# Replacing loop residues in a nanobody against UPF0367 protein Pro_0144

Target, the bacterial UPF0367 protein Pro_0144: MYLIELALKLSPLPLSVQRKKLEDAKALYNQLKESLKKGDPRLLEISCEQVEDKKIAVLVSEVLAVQMYEKTAGAGGNRRPGFSFDE

Starting nanobody (VHH): QVQLVESGGGVVQPGRSLRLSCAASGFTFSNYFMGWYRQAPGKQRELVAYINLDGSTTRYADSVKGRFTISRDNSKNTMYLQMNSLKPEDTAVYYCARRDALTQKWNYWGQGTQVTVSS

Predicted complex (target, then binder):
């Protein structure tokens, strides 16, 4: 299980979606990088594979960074390896 | 502008081979899953095969396993379908397709190339 996180310029809370397979996570990460580099399209709509009804829509101009990492099955006290939120 | 241009179709006898090519332009080819669909007369379009970003993973419809081979050359922005042991039921228009990673749907198609397998 892989998590793709989008850090936003003006919000401490990232947006995230999940992909079950590494190859699908890589495809999403690469497409997001391309969109950030080009600034196109202006609005991205992204689905989540794990939560069928979860969709996010984000302005490319407001995305600061994108991370991809493997989600470990969380026990209590588990720290996610994503973006730091010491804010 | 995204373009997908299929070539290599034709009329062949049963048991013969064809190789289809899909020339891609207007996008970073290596960042996308690519696939082949086909549509026979009066039937719905069906997924024949698909291939991941670097070609390390391929998947086939049961009807073509062992006969068809999908491949890609990212340096040439080209995907291929090697079709061996062709049967009359393989007669269809074959489409190159690109998968959108945002929604995981096949949302971009070429114009298609006709494959006809008959005596």
């Amino acid at each position: 299980m892989y998590l793709i996180e989008l850090a936003l310029k003006l919000s401490p809370l990232p947006l995230s979606v999940q992909r079950k397979k590494l190859e699908d996570a890589k495809a999403l990460y690469n497409q997001l990088k391309e969109s950030l580099k080009k600034g196109d399209p202006r609005l991205l709509e992204i689905s989540c594979e794990q939560v069928e009804d979860k969709k996010i829509a984000v302005l490319v101009s407001e995305v600061l960074a994108v991370q991809m990492y493997e989600k470990t099955a969380g026990a209590g006290g588990n720290r996610r390896p994503g973006f730091s939120f010491d804010e | 502008q995204v373009q997908l241009v299929e070539s290599g179709g034709g009329v062949v006898q049963p048991g013969r081979s064809l190789r289809l090519s899909c020339a891609a332009s207007g996008f970073t080819f290596s960042n996308y899953f690519m696939g082949w669909y086909r549509q026979a007369p009066g039937k719905q379009r069906e997924l024949v095969a698909y291939i991941n970003l670097d070609g390390s993973t391929t998947r086939y419809a049961d009807s073509v396993k062992g006969r068809f081979t999908i491949s890609r050359d990212n340096s040439k922005n080209t995907m291929y379908l090697q079709m061996n042991s062709l049967k009359p039921e393989d007669t269809a228009v074959y489409y190159c397709a690109r998968r959108d990673a945002l929604t995981q749907k096949w949302n971009y198609w070429g114009q298609g190339t006709q494959v006809t397998v008959s005596s």

The site combined a helical surface with neighboring strands. The nanobody's first two binding loops, CDR1 and CDR2, met helical target residues between E23 and E34. CDR3 touched this surface too, and reached target R19, I46 and S47 on the strands.

All structures and binding effects described here were computed, and none was tested experimentally. Numbering is sequential along each chain rather than by an antibody scheme, and residues belong to the nanobody unless marked as the target's. Each variant was made from, and compared with, the incumbent, the best design up to that point.

## D54S/D100N/L102M

D54 had no stable contact, and D100 hydrogen-bonded to target Q31. L102 lay against target Q31, L32 and I46, its backbone bonded to target R19 and S47. The variant scored above the starting design and became the incumbent.

M102 kept those contacts and added target L28 and L44. S54 only grazed target E23, as N100 did target Q31. Elsewhere, hydrogen bonds formed from N31 to target Q31 and E34, and from Q104 to target E49. The longer, flexible methionine may have filled the hydrophobic pocket between helix and strand more fully, though no replacement can be credited separately.

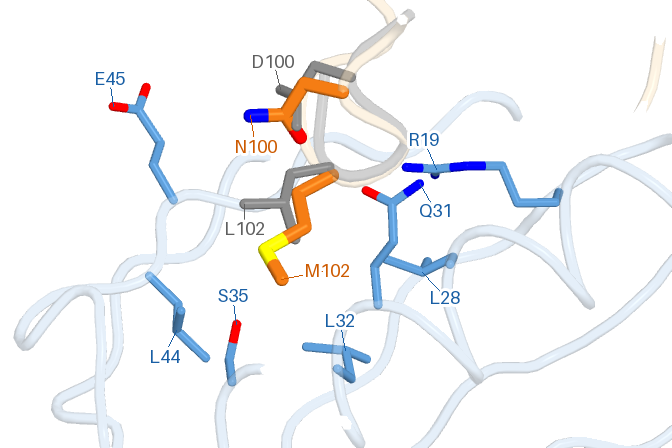
L102M and D100N with target residues including L28, Q31, L32 and L44, showing old side chains in gray, new ones in orange and the target in blue. Only one of the repeated predictions is pictured each time, with dashes for its possible hydrogen bonds; only those that persist from model to model count as bonds in the text.

## N52K

N52, in CDR2, touched and hydrogen-bonded to target E23. With lysine here, the nanobody was predicted to bind more tightly, and the new incumbent carried N52K along with D54S/D100N/L102M.

K52 rested against target E23 and formed a salt bridge with target D24, while S54 and T57 gained hydrogen bonds to target E23. Q104 switched its bond from target E49 to S47, and R59 no longer sat near the like charge of target K21. A positive side chain probably suited this acidic patch.

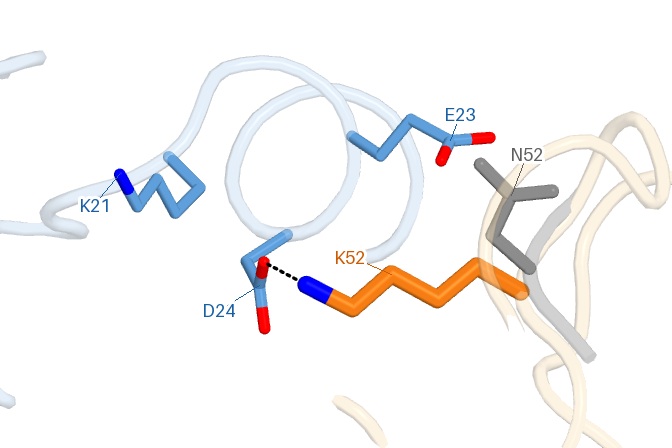
N52K beside target K21, E23 and D24.

## N100L

N100, in CDR3, made only glancing contact with target Q31. The leucine variant scored far below the incumbent and was dropped.

L100 was equally peripheral, but M102 lost its packing against target Q31. That small change does not readily explain so large a decline.

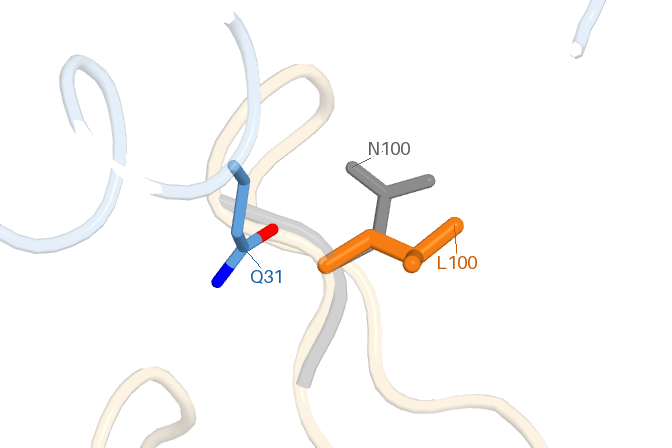
N100L beside target Q31.

## F33Y

The ring of F33, in CDR1, lay against target E23 and D24. Adding a hydroxyl weakened predicted binding, so phenylalanine stayed.

Y33 hydrogen-bonded to both residues, but K52 lost its salt bridge to target D24. The hydroxyl may have competed with lysine for that partner, so a new bond should be weighed against whatever it displaces.

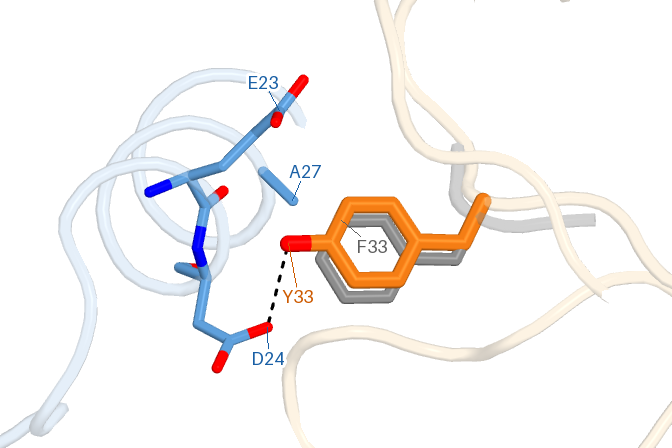
F33Y with target E23, D24 and A27.

## Y32H

Y32, in CDR1, contacted target Q31 and E34, hydrogen-bonding to the latter. The variant scored about level with the incumbent, which was retained.

H32 bonded to target Q31 instead, and T28 picked up a bond to target E34. These exchanges may have roughly balanced.

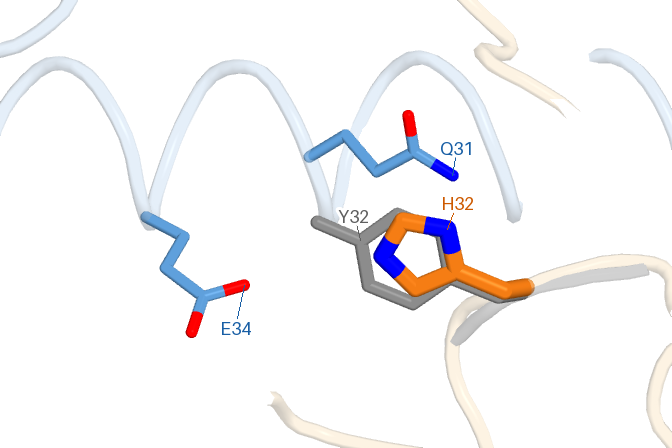
Y32H with target Q31 and E34.

## S56D/R99H/N100G

S56, in CDR2, brushed target E23, while R99 and N100, in CDR3, brushed target Q31. This combination was predicted to bind more weakly and was set aside.

None of the new residues made substantial contact. N31 lost its hydrogen bonds to target N30 and E34, although T28 and Q104 gained bonds. The replacements may have acted indirectly, through loop shape.

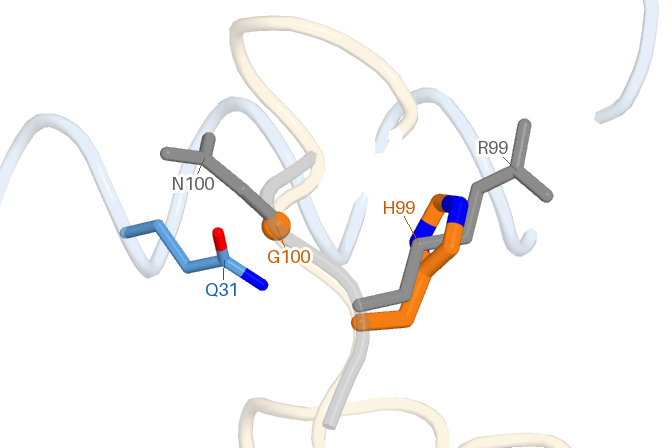
R99H and N100G near target Q31.

## N31L/M102Y/Q104K

The side chain of N31 hydrogen-bonded to target N30 and E34, M102 occupied the pocket, and Q104 touched target R19 and bonded to target S47. By the model, the variant was far less likely to bind, and the incumbent stood.

Y102 stayed in the pocket and added hydrogen bonds, including to target S35, while K104 formed a salt bridge with target E49. However, L31 could not make asparagine's side-chain bonds, Y32 lost target E34, and position 104 lost its bond to target S47. These losses may have outweighed the gains.

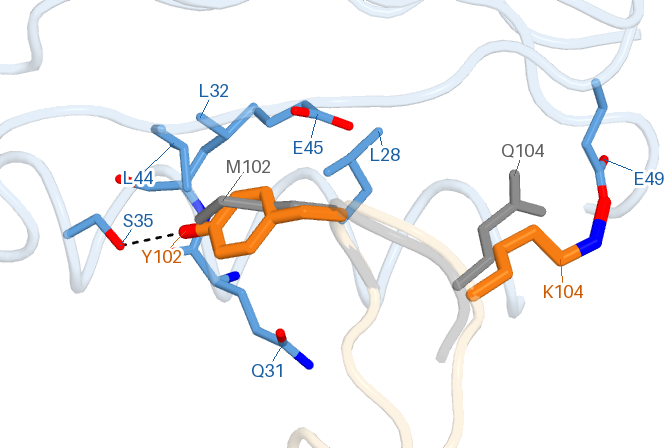
M102Y and Q104K with target residues including L28, L32, S35 and E49.

## N31G

N31, in CDR1, linked target N30 and E34 through its side chain and bonded to target Q31 through its backbone. Glycine put the score far below the incumbent's and was rejected.

Only the backbone bond survived, and Y32 stopped packing against target E34. As a lone replacement, this suggests that the asparagine side chain mattered, though glycine's flexibility may also have hurt.

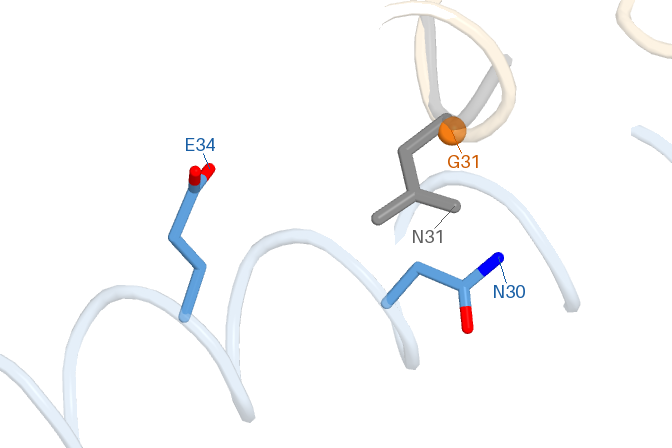
N31G with target N30 and E34.

## N31S/L53V/Q104I

N31 bonded to the target helix, L53 in CDR2 leaned on target K26 and A27, and Q104 bonded to target S47. Predicted binding was much weaker, and all three original residues stayed.

S31 kept only the backbone bond, and V53 packed against target E23 instead. I104 touched target R19, S47 and E49 without hydrogen bonding, and M102 lost a backbone bond to target S47. Shorter reach at 31 and 53 and lost polarity at 104 could each have contributed.

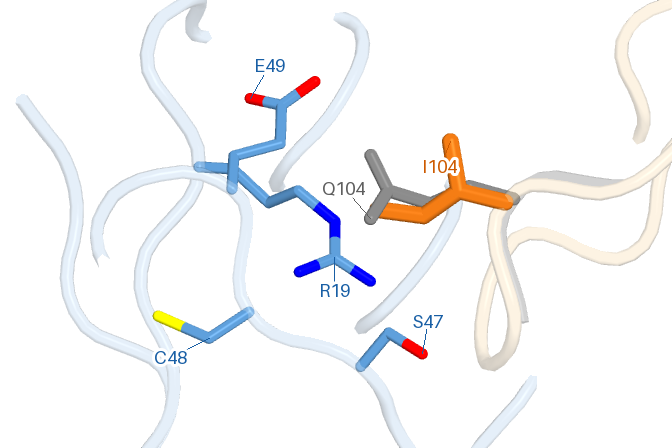
Q104I with target R19, S47, C48 and E49.

## S56E

S56 lay at the rim of the interface, just reaching target E23. Glutamate left predicted binding essentially unchanged and was not adopted.

E56 found no lasting partner, so its charge probably faced solvent.

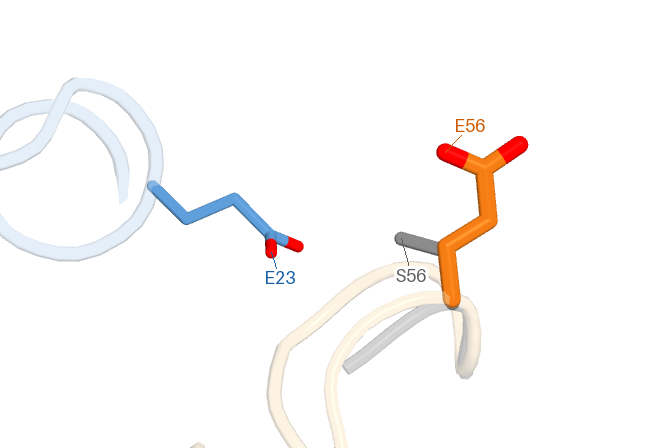
S56E near target E23.

## L53F/M102F/Q104R

L53 rested on target K26 and A27, M102 sat in the pocket, and Q104 contacted target R19 and S47. The variant fell far below the incumbent in score and was discarded.

F102 preserved the pocket contacts, but F53 lost the backbone bond to target E23, and N31 its bond to target N30. R104 still bonded to target S47 but brought positive charge close to target R19. Repulsion there and bulk at 53 are both plausible causes.

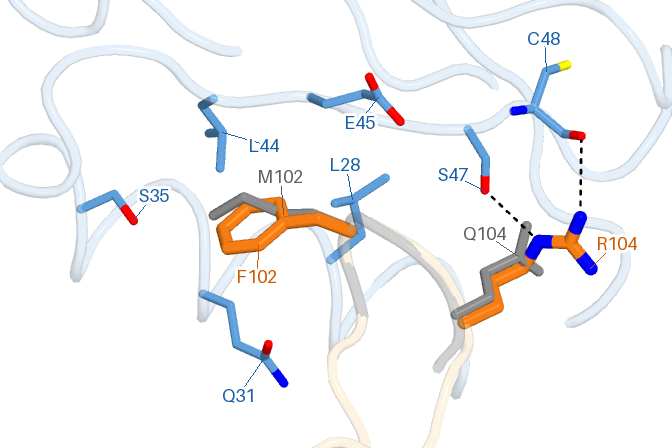
M102F and Q104R with target residues including L28, L44, S47 and C48.

## S56N

The serine at 56 scarcely met target E23. With asparagine, the design was about as likely to bind, by the model, and serine remained.

Like glutamate, N56 made no persistent contact, suggesting that this position contributed little.

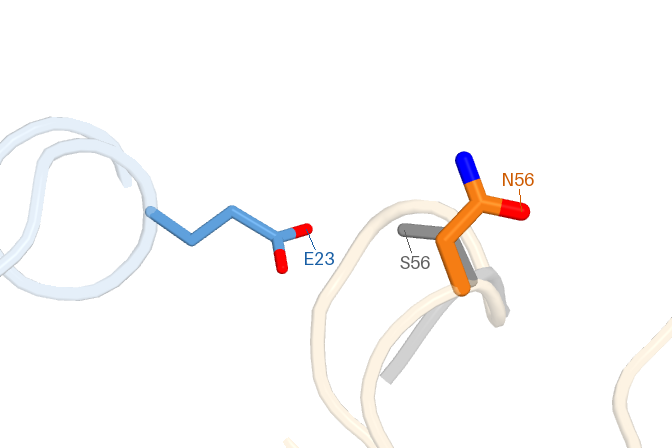
S56N near target E23.

## T57I/T103Y/Q104L

T57, in CDR2, hydrogen-bonded to target E23. In CDR3, T103 lay against target E45 and Q104 bonded to target S47. The variant was predicted to bind far more weakly and was not kept.

All three new residues touched the target, but both hydrogen bonds disappeared, as did a backbone bond from M102 to target S47. Nonpolar contact was apparently a poor substitute on these polar surfaces, although the individual effects were not separated.

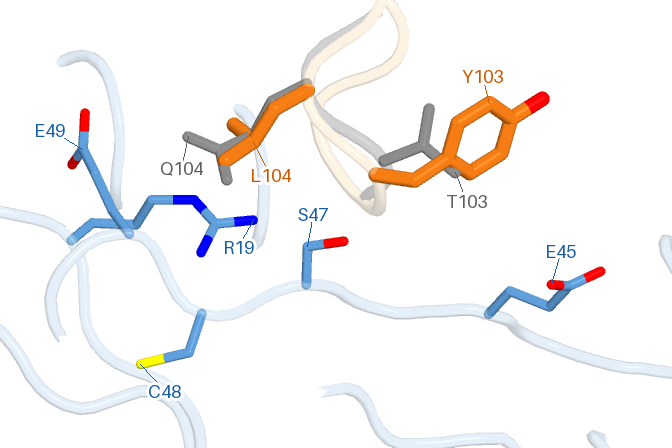
Q104L and T103Y with target R19, E45, S47, C48 and E49.

## N31V/F33H/Q104Y

N31 bonded to target N30, Q31 and E34, F33 covered target E23 and D24, and Q104 met target R19 and S47. The incumbent held its place, with this variant scoring far below it.

H33 bonded to target D24, and Y104 to target R19 and E49 rather than S47. V31 lacked asparagine's side-chain bonds, while L53 and M102 lost backbone bonds to target E23 and R19, respectively. Disruption across all three loops probably cost more than the new bonds returned.

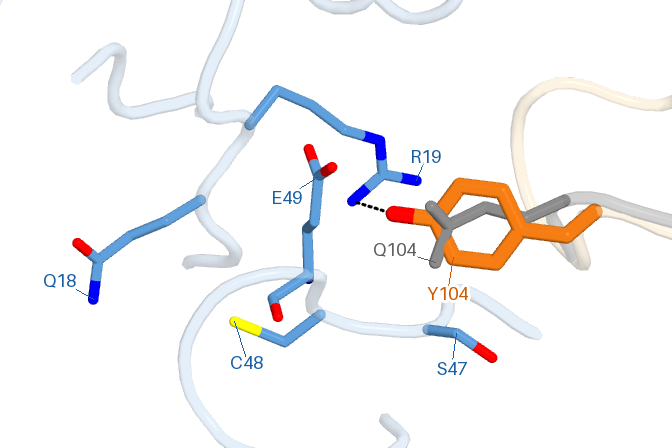
Q104Y with target Q18, R19, S47, C48 and E49.

## L53F

L53 packed against target K26 and A27, its backbone bonded to target E23. Phenylalanine alone made binding far less likely, by the model, so leucine was retained.

F53 kept the packing but lost the backbone bond, and N31 again lost its bond to target N30. The larger ring may have shifted the loops on the helix, and could account for much of the decline in L53F/M102F/Q104R.

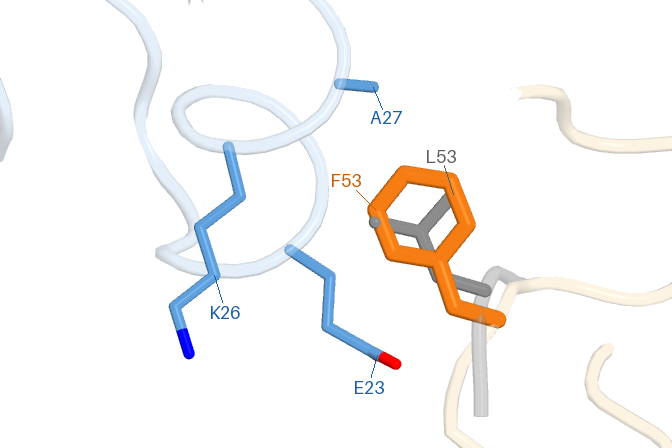
L53F with target E23, K26 and A27.

## A101Q

A101, in CDR3, nestled against target A27 and L28, with backbone bonds to target R19 and Q31. The variant scored below the incumbent and was dropped.

Q101 kept those bonds but traded contact with target L28 for Q31. Although N100 and M102 gained bonds to target Q31, N31 lost its own, and L53 left target K26. Glutamine was probably too large to fit without disturbing its neighbors.

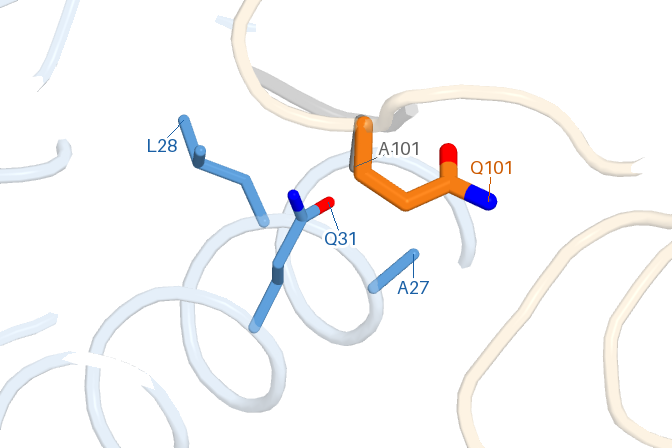
A101Q with target A27, L28 and Q31.

## S54I

S54, in CDR2, bonded to target E23 through both backbone and hydroxyl. Isoleucine scored about the same, leaving the incumbent in place.

I54 retained the backbone bond, suggesting that the hydroxyl was dispensable.

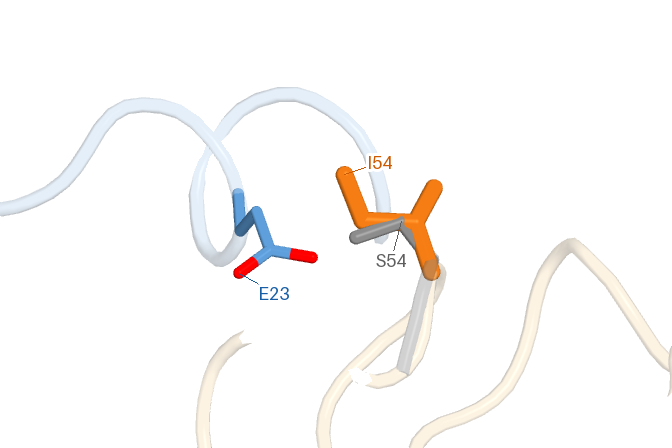
S54I beside target E23.

## Y32H/L53D/M102Y

Y32 contacted target Q31 and E34, L53 met target E23, K26 and A27, and M102 filled the pocket. The model predicted much weaker binding, and the variant was rejected.

H32 lost target E34, and D53 only skimmed target A27, while Y102 again added bonds around the pocket. N31 let go of target N30. The salt bridge from K52 moved to target E23, and R99 took over target D24. Losing leucine's packing and adding an acid near the acidic patch may have hurt, but L53D was never tried alone.

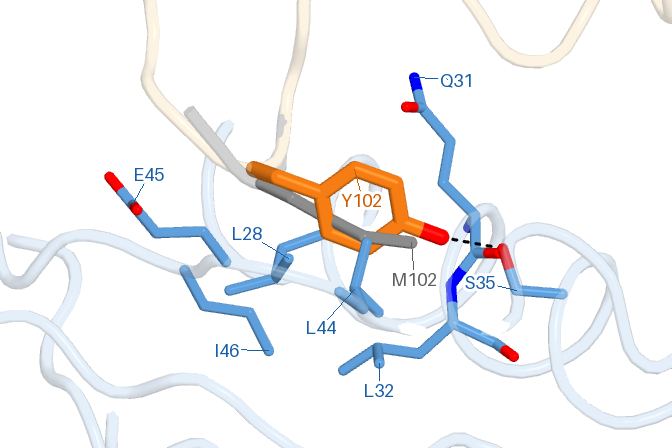
M102Y with target residues including L28, L32, S35, L44 and I46.

## The resulting design

The best design was D54S/D100N/L102M plus N52K. It scored far above the starting nanobody, and its interface was modeled with confidence.

Final sequence: QVQLVESGGGVVQPGRSLRLSCAASGFTFSNYFMGWYRQAPGKQRELVAYIKLSGSTTRYADSVKGRFTISRDNSKNTMYLQMNSLKPEDTAVYYCARRNAMTQKWNYWGQGTQVTVSS

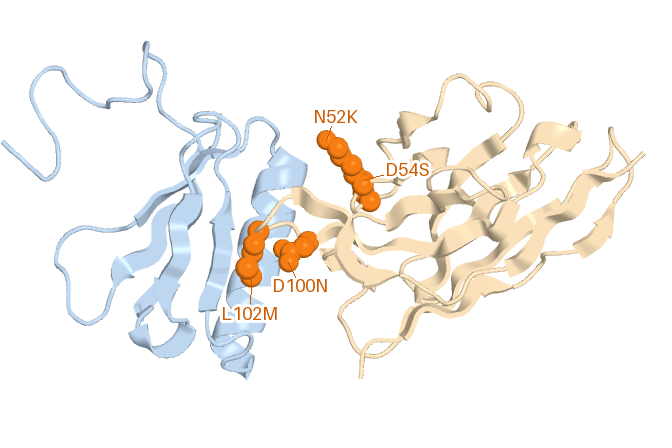
The whole final complex, with the target in pale blue, the nanobody in pale orange and side chains that differ from the start as orange spheres.

## What this target wants from a binder

In CDR3, the predictions favor a backbone bonded to target R19, Q31 and S47, a small alanine at 101, and a flexible hydrophobic residue at 102 reaching target L28, L32, L44 and I46. They also lean toward neutral, polar glutamine at 104, although 102 and 104 were only changed in combinations. Asparagine at 100 is strongly preferred to leucine, for unclear reasons.

Along the helix, they favor asparagine at 31 for target N30 and E34, leucine at 53 for target K26 and A27, and positively charged lysine at 52 with phenylalanine at 33 for target E23 and D24. Positions 32, 54 and 56 tolerated the single replacements tried.

The predictions argue against extra bulk at 53 or 101, removing the amide at 31, and adding polar groups that displace an existing salt bridge, as the hydroxyl at 33 appeared to do.